# Reading the interface between a nanobody and FliS

The starting design was a 115-residue nanobody set against a largely helical surface of the flagellar protein FliS from Bacillaceae. Every complex described here was modelled, and every binding outcome is a prediction drawn from those models, with nothing measured.

Target sequence: MDFLTEELLYQKTSQQLTAMLYEKAILNIEESIEHIHNKDFYTANENLKNTSDILHRLGVGLKYEAGVIAEQLDTIYNYVAERVVEGNMKKDITILQDAHRVLTEISAAWNKVMSEEVAQKRPSVHRKLSSYERQISTTTL

Starting design: QLQLVESGGGLVQAGGSMRLSCAASRNFGIVGMGWHRQAPGKQRELVAKILLSVPFYADSVKGRFTISRDNTKNTVYLQMNSLKVEDTAVYYCAAGGLLGPSFYWGQGTQVTVSS

This is the structural model for those sequences.
């Protein structure tokens, strides 16, 4: 939880935690690509292990959801996780760039939905998303 | 409310090609779009889907069909090459994402492959 300070946790809703996990995963991949380019494979490996942990945490939160949204997010998280593992094993920047692109896309989609929900203050949409986010926030790192 | 409009179906000879299109009325919150098909007397089955920018295919169409997405037009395309009589079906566009628990479905377009 080094990327989450106590002060930040007091200021954030559970919905913001998911967005921060996407952002941290994206940054870890970006840093790993730079480290691989510079042949610092130890640091790249650590960044990518942290990325895999974040994806696992996101995936565990889905077990409390049902239907199409859980299936699609599970498929995306598994795809990214497999690309991260393969990219790390091969030290392949192209594979890691693919993982980065997909994470960036889901992060953007998530942020757009959260922005509309806050502006409209719709309890029913907020409650559905809050159930998923609450499961993520209660999952042990 | 998300609306899906399919186009491009029709009659084609075996070995031929056809391109299906599906336009979404908006792209807000859509994670995945794709195509399912239902042949007479069979269950609806996934043909191809694209989740964000990642394509996935049923084994029966790999190498022959290509799914692609144009986010500027909120449109998904299915390019179908080397068509077989077994590809004859009603093809349904589907979209889903962060906005709800279910897929939104189009009305379907008939694809008929003659020998």
């Amino acid at each position: 939880m080094d990327f989450l300070t106590e002060e930040l946790l007091y200021q954030k809703t559970s919905q913001q935690l998911t967005a921060m996990l996407y952002e941290k995963a994206i940054l870890n991949i970006e840093e790993s690509i730079e480290h691989i380019h510079n042949k610092d494979f130890y640091t790249a490996n650590e960044n990518l292990k942290n990325t895999s942990d974040i994806l696992h945490r996101l995936g565990v939160g889905l077990k409390y959801e049902a239907g199409v949204i859980a299936e699609q997010l599970d498929t995306i998280y598994n795809y990214v996780a497999e690309r991260v593992v393969e990219g790390n094993m091969k030290k392949d920047i192209t594979i890691l760039q693919d993982a980065h692109r997909v994470l960036t896309e889901i992060s953007a989609a998530w942020n757009k939905v959260m922005s509309e929900e806050v502006a409209q203050k719709r309890p029913s949409v907020h409650r559905k998303l809050s159930s998923y986010e609450r499961q993520i926030s209660t999952t042990t790192l | 409310q998300l609306q899906l409009v399919e186009s491009g179906g029709g009659l084609v000879q075996a070995g031929g090609s056809m391109r299906l299109s599906c336009a979404a009325s908006r792209n807000f919150g859509i994670v995945g779009m794709g195509w399912h098909r239902q042949a007479p007397g069979k269950q609806r089955e996934l043909v191809a889907k694209i989740l964000l920018s990642v394509p996935f295919y049923a084994d029966s169409v790999k190498g022959r069909f290509t799914i692609s997405r144009d986010n500027t037009k909120n449109t998904v395309y299915l390019q179908m090459n080397s068509l077989k009589v077994e590809d004859t079906a009603v093809y349904y566009c589907a979209a889903g994402g962060l906005l709800g628990p279910s897929f939104y479905w189009g009305q379907g377009t008939q694809v008929t492959v003659s020998s």

Residues are numbered sequentially along each chain, without an antibody numbering scheme.

The binder sat on FliS mainly through CDR2 and CDR3. In CDR2, L51 lay against target Q72, T75 and I76, L52 against target E105 and I106, V54 against target Y79 and V102, and F56 against target T75. Amid these nonpolar side chains, binder S53 hydrogen-bonded to target R101 and E105. In CDR3, L98 met target I69, L73, W110 and V113, while F103 rested on target V68. From CDR1, F28 reached target E116.

Each variant was made from, and compared with, the best design so far, called the baseline.

## S to F at position 53

Changing S to F at position 53, in CDR2, sent computed binding sharply down. The serine had hydrogen-bonded to target R101 and E105, with its backbone also bonding to E105, whereas the variant could not be placed reliably on FliS. Phenylalanine has no hydroxyl and needs much more room, so it probably both removed polar bonds and crowded a charged patch. The starting design remained the baseline.

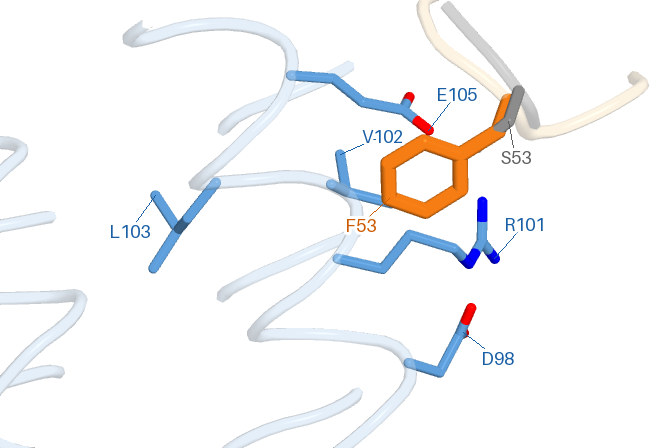
S to F at position 53, with the variant laid onto the earlier pose, showing the old side chain in gray, the new one in orange and target residues, including R101 and E105, in blue. These views use one predicted model apiece and draw its polar contacts as dashes; the discussion ignores those that don't recur across predictions.

## L to S at position 51

With L to S at position 51, predicted affinity was far lower. The leucine had lain across target Q72, T75 and I76, neighbours on one face of a helix. No dependable pose emerged with serine, which is likely too short and polar to cover that face. The mutation was dropped.

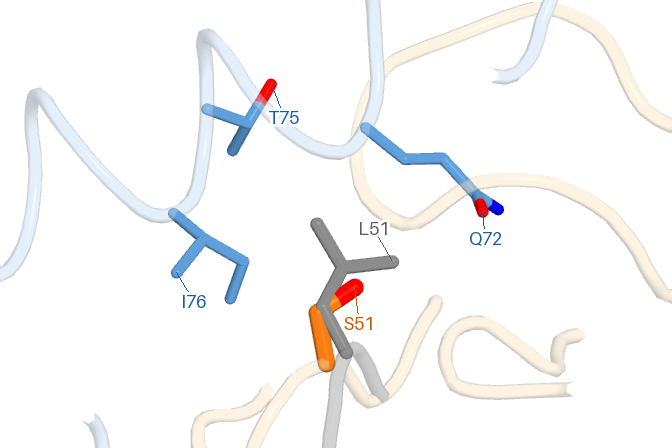
L to S at position 51, overlaid on the earlier pose beside target Q72, T75 and I76.

## L to F at position 52

The mutation of L to F at position 52 made the modelled interaction stronger. Leucine had touched target E105 and I106; phenylalanine kept these and also reached target I76 and A109. The binder shifted, and its K49 gained a hydrogen bond to target Q72. The broader ring plausibly filled more of the nonpolar space between the helices, though the new bond may have contributed too. This variant became the baseline, carrying F52 forward.

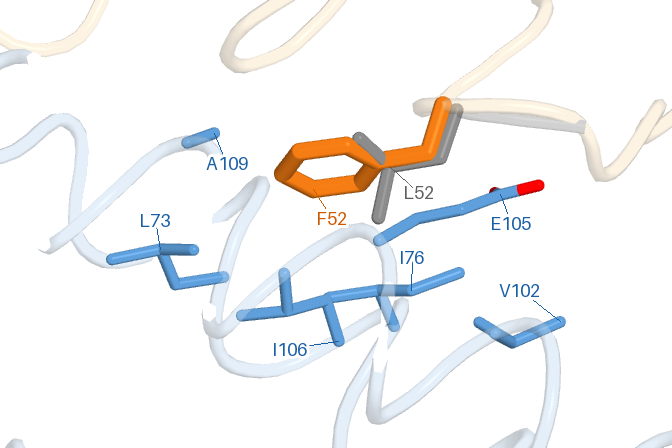
L to F at position 52, with target I76, E105, I106 and A109 among the residues drawn.

## S to V at position 102

After S to V at position 102, in CDR3, computed binding went down steeply. The binder's serine had made no stable contact with FliS, yet the valine variant had no trustworthy pose. The contacts do not explain this loss. One possibility is that the loop needed a polar side chain here to keep its shape or face the solvent. The serine was kept.

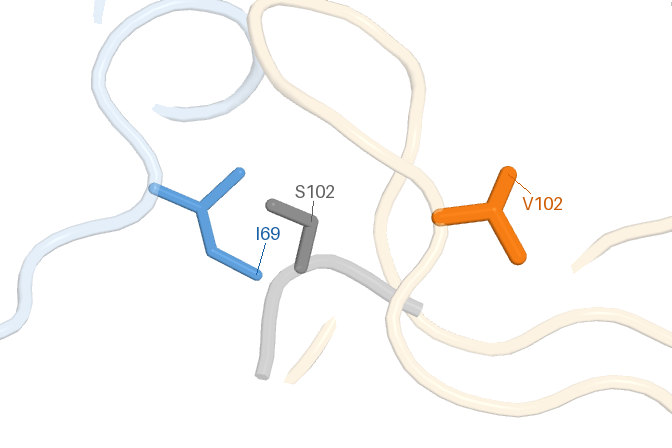
S to V at position 102, superimposed on the earlier pose near target I69.

## S to T at position 53

Substituting S to T at position 53 lowered predicted affinity. Threonine still hydrogen-bonded to target R101, but the pose moved, and both the side-chain and backbone bonds to target E105 disappeared. Threonine is serine with an added methyl group, so the result suggests that a hydroxyl was not sufficient: even a little extra bulk seemed to spoil the geometry. The baseline was unchanged.

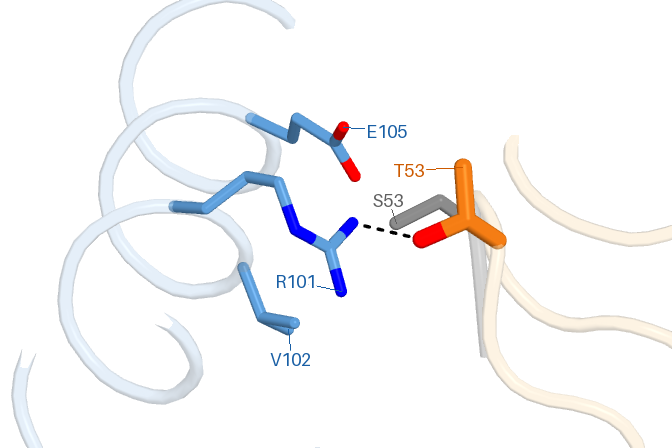
S to T at position 53, beside target R101, V102 and E105.

## V to S at position 54

The variant with V to S at position 54 had a much weaker modelled interaction. In the baseline, this CDR2 valine nestled among target I76, Y79 and V102; with serine, the binder's placement became uncertain. A hydroxyl buried in such a hydrophobic spot would give up its bonds to water while covering less surface, which may account for the loss. The valine stayed.

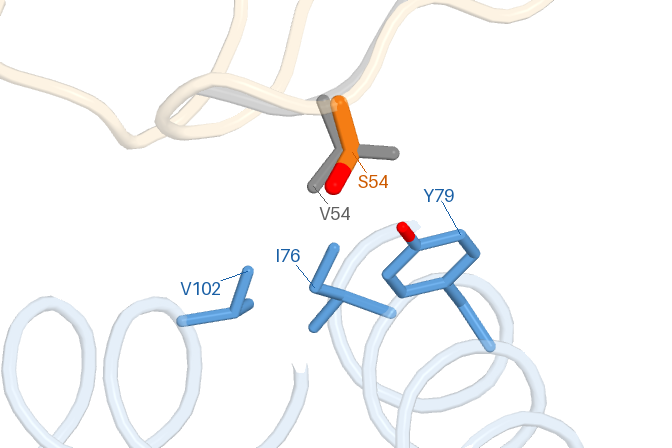
V to S at position 54, laid onto the earlier pose among target I76, Y79 and V102.

## F to M at position 52

Computed binding went down with F to M at position 52. Methionine held on to target E105 and I106 but missed I76 and A109, leaving the same partners that leucine had had. As the binder shifted, its K49 lost the bond to target Q72 and its L51 came away from target I76. Since both aliphatic residues fell short of phenylalanine, the ring's breadth and rigidity probably mattered beyond simple hydrophobicity. F52 was retained.

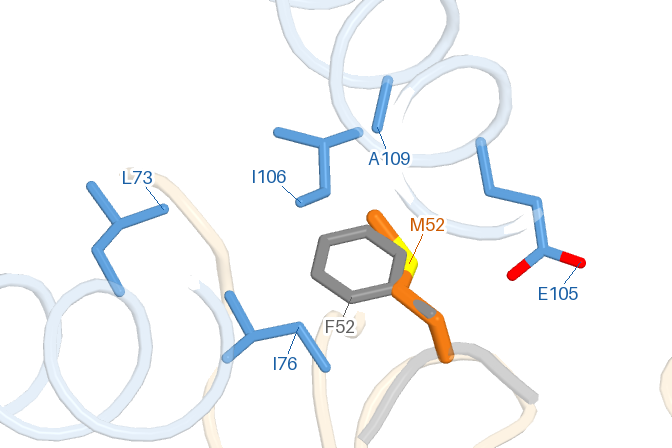
F to M at position 52, with target L73, I76, E105, I106 and A109.

## F to L at position 56

For F to L at position 56, predicted affinity was much lower. The CDR2 phenylalanine had spread over target T75, I76 and Y79 in the baseline, and the leucine variant gave no reliable arrangement. Leucine is also nonpolar, but it may have lacked the reach and flat face needed to lie along this helix beside a tyrosine. The mutation was not kept.

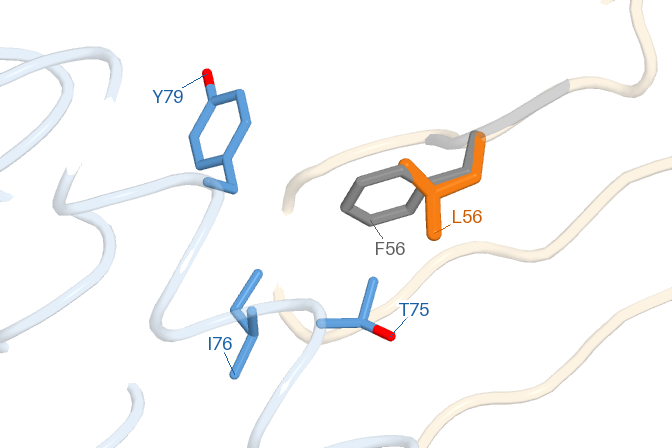
F to L at position 56, overlaid on the earlier pose next to target T75, I76 and Y79.

## S to I at position 53

With S to I at position 53, the modelled interaction got far weaker. In place of serine's bonds to target R101 and E105, there was no convincing pose to examine. Isoleucine branches near the backbone as threonine does, but it is larger and has no hydroxyl, which could explain why it cost more. The baseline kept its serine.

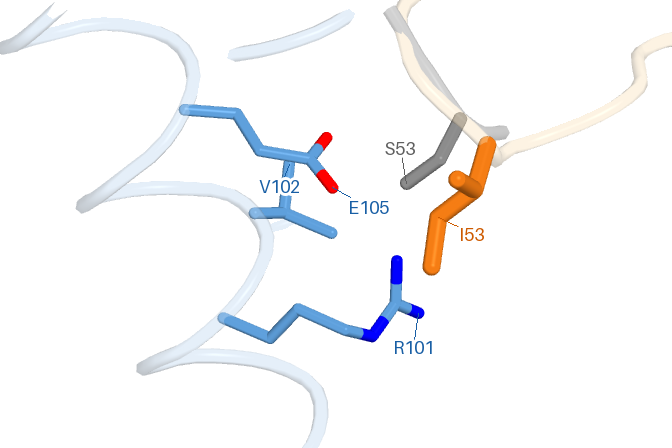
S to I at position 53, placed on the earlier pose by target R101, V102 and E105.

## S to W at position 53

Mutating S to W at position 53 brought computed binding down by a large margin. Serine had fitted against target R101 and E105, but the tryptophan variant could not be positioned with confidence. Although tryptophan can donate a hydrogen bond, its donor sits in a bulky, rigid ring system. Like the other replacements here, it pointed to a site suited to something small and polar, and it was discarded.

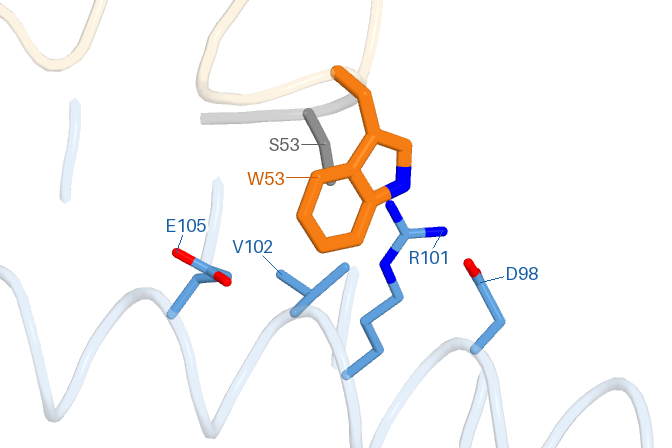
S to W at position 53, with target D98, R101, V102 and E105.

## K to M at position 49

Predicted affinity was far lower after K to M at position 49, in CDR2. The lysine's hydrogen bond to target Q72 gave way to simple packing against that residue, and the binder moved. Its L51 gained target L73 but lost T75, and its F56 lost target Y79. In CDR3, L99 reached target W110, and G100 formed a backbone hydrogen bond with target V68.

New contacts therefore did not guarantee a better prediction. The lysine's amino group, which methionine lacks, may have held CDR2 in a favorable register on the helix. K49 stayed in the baseline.

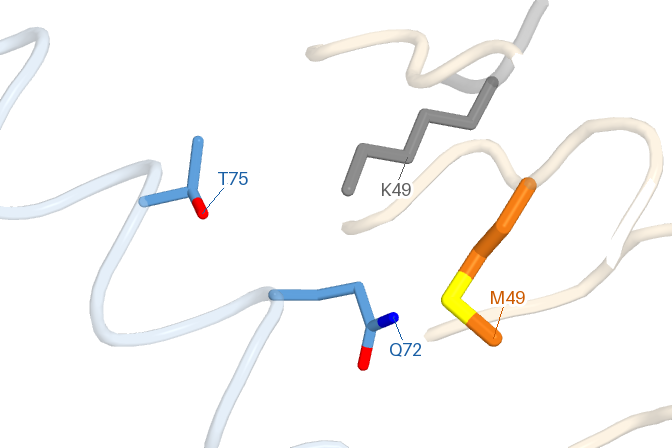
K to M at position 49, beside target Q72 and T75.

## F to T at position 103

Changing F to T at position 103, in CDR3, made the modelled interaction much weaker. The baseline's phenylalanine only grazed target Q72, and threonine found no lasting partner. The pose shifted, and binder F56 parted from target Y79. So light a direct contact hardly explains so large a loss; perhaps the ring also supported the shape of CDR3. The variant was set aside.

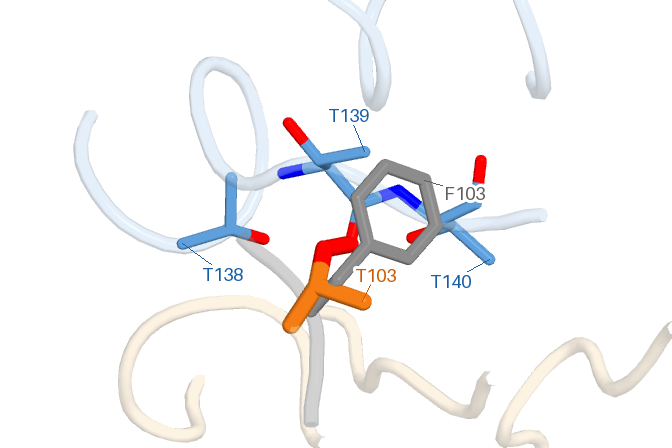
F to T at position 103, with the old binder laid onto the new pose and target T138, T139 and T140 drawn.

## S to T at position 102

The mutation of S to T at position 102 left computed binding about the same. Where serine had no regular partner, threonine brushed target V68, while binder F56 lost target Y79. Threonine has nearly the shape of valine, so branching alone seems an unlikely cause of the earlier loss at this position. Keeping a hydroxyl may have made the difference. With no clear gain, the baseline stood.

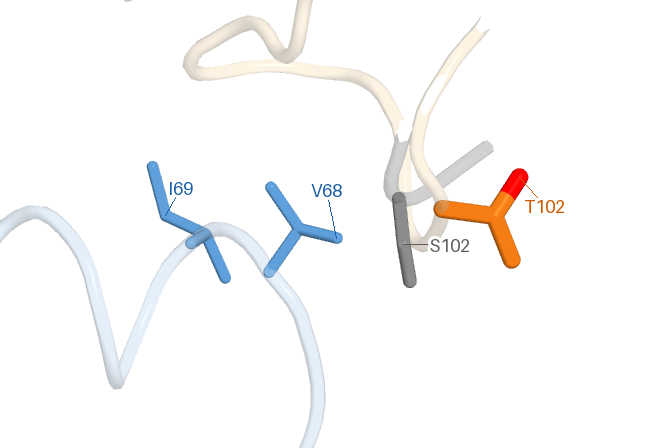
S to T at position 102, near target V68 and I69.

## S to N at position 102

With S to N at position 102, predicted affinity was essentially unchanged. Unlike serine, asparagine settled against target V68. Binder L99 also picked up target M114, while binder F56 again lost target Y79. These changes may have offset one another, and the result fitted the idea that this position accepted modestly sized polar residues. The mutation was not carried forward.

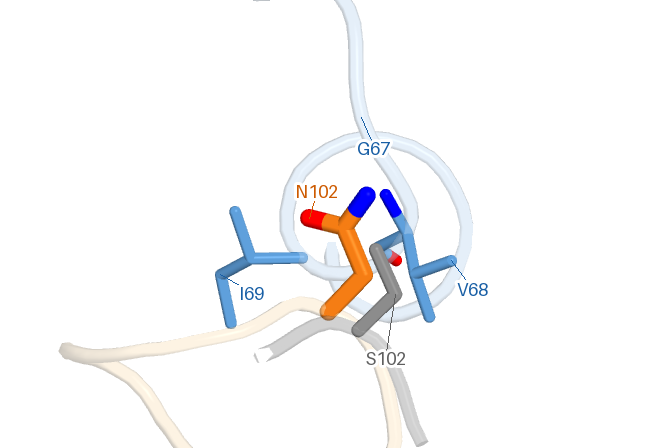
S to N at position 102, alongside target G67, V68 and I69.

## F to S at position 103

Computed binding dropped steeply with F to S at position 103. The phenylalanine had made only a glancing contact with target Q72, yet the serine variant had no well-defined pose. Again, direct contacts offered little explanation. That both serine and threonine fared so poorly suggests a structural role for a large nonpolar side chain, and the binder kept F103.

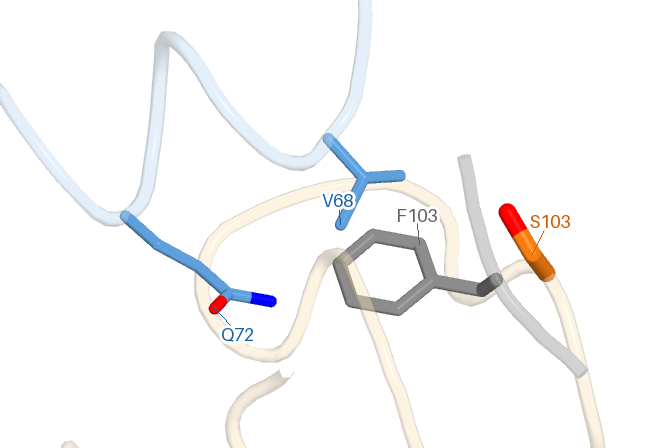
F to S at position 103, with target V68 and Q72.

## V to E at position 54

The variant carrying V to E at position 54 had a far lower predicted affinity. Valine had sat against target I76, Y79 and V102, and no credible placement was found with glutamate. Burying a carboxylate without a compensating partner is costly. Together with the serine result, this implied that the pocket preferred a nonpolar occupant. The baseline did not change.

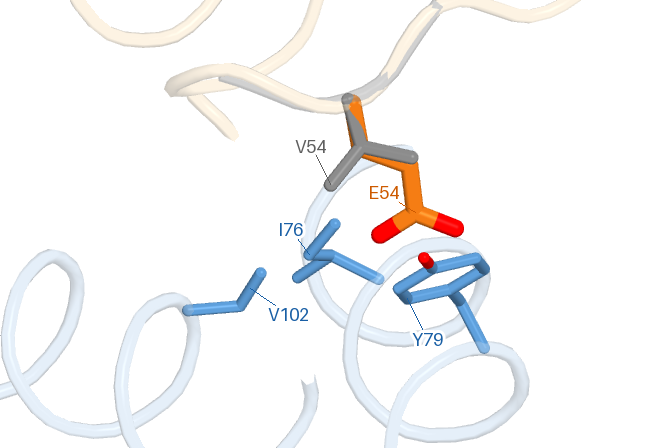
V to E at position 54, superimposed on the earlier pose among target I76, Y79 and V102.

## G to Y at position 32

After G to Y at position 32, in CDR1, computed binding went up. Glycine had made no consistent contact, whereas tyrosine lay against target Q72, and the pose adjusted. The ring probably filled empty space beside a residue that CDR2 already engaged, and replacing a flexible glycine may also have steadied the loop. This variant, with both Y32 and F52, became the baseline.

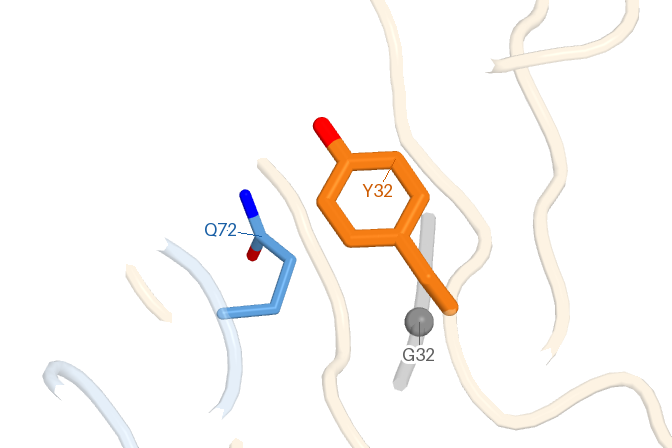
G to Y at position 32, next to target Q72.

## L to F at position 98

With L to F at position 98, in CDR3, the modelled interaction got stronger. Leucine had contacted target I69, A109, W110 and V113. Phenylalanine exchanged I69 for target L73, kept the others, and formed a backbone-to-backbone hydrogen bond with target V125.

The binder resettled as well. Its N27 met target K112, its V31 met target L73, and its P101 made a backbone hydrogen bond with target V68, while its F28 left target E116. The larger ring likely suited the hydrophobic patch around target W110, although the wider rearrangement may share the credit. This variant became the baseline.

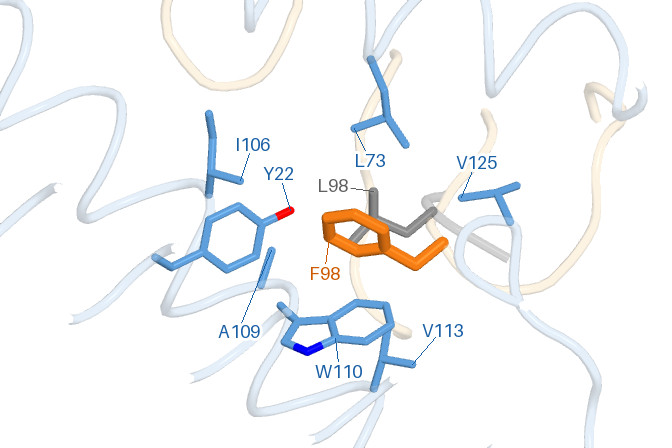
L to F at position 98, with target L73, A109, W110, V113 and V125 among the residues drawn.

## The resulting design

The best design overall combined G to Y at position 32, L to F at position 52 and L to F at position 98. Its predicted affinity was far higher than that of the starting design, and its interface was modelled with confidence.

Final design: QLQLVESGGGLVQAGGSMRLSCAASRNFGIVYMGWHRQAPGKQRELVAKILFSVPFYADSVKGRFTISRDNTKNTVYLQMNSLKVEDTAVYYCAAGGFLGPSFYWGQGTQVTVSS

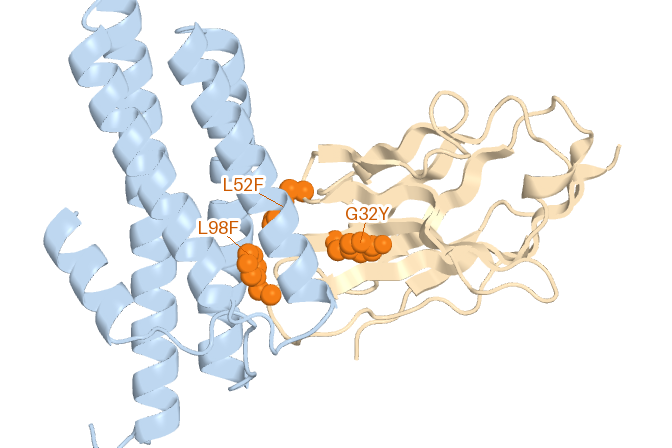
The whole final complex, with the target in pale blue, the binder in pale orange and the side chains that differ from the start as orange spheres.

## What FliS wanted from a binder

The predictions favored broad nonpolar side chains against the FliS helices. Phenylalanine was preferred at binder position 52, against target I76, E105 and I106, and at position 98, against target L73, A109, W110 and V113. Tyrosine at binder position 32 added cover over target Q72. Binder L51, V54 and F56 completed the hydrophobic face of CDR2, and binder F103, which ended up against target V68, I69 and Q72, was favored even when its contact looked marginal.

The predictions also favored precisely placed polar groups: a small serine at binder position 53 for target R101 and E105, and a lysine at position 49 for target Q72. Binder position 102 accepted serine, threonine or asparagine about equally.

By these predictions, the changes to avoid in the binder were extra bulk at 53, methionine at 49, valine at 102, small polar residues at 51, 54 or 103, a negative charge at 54, and aliphatic side chains in place of the rings at 52, 56 and 98.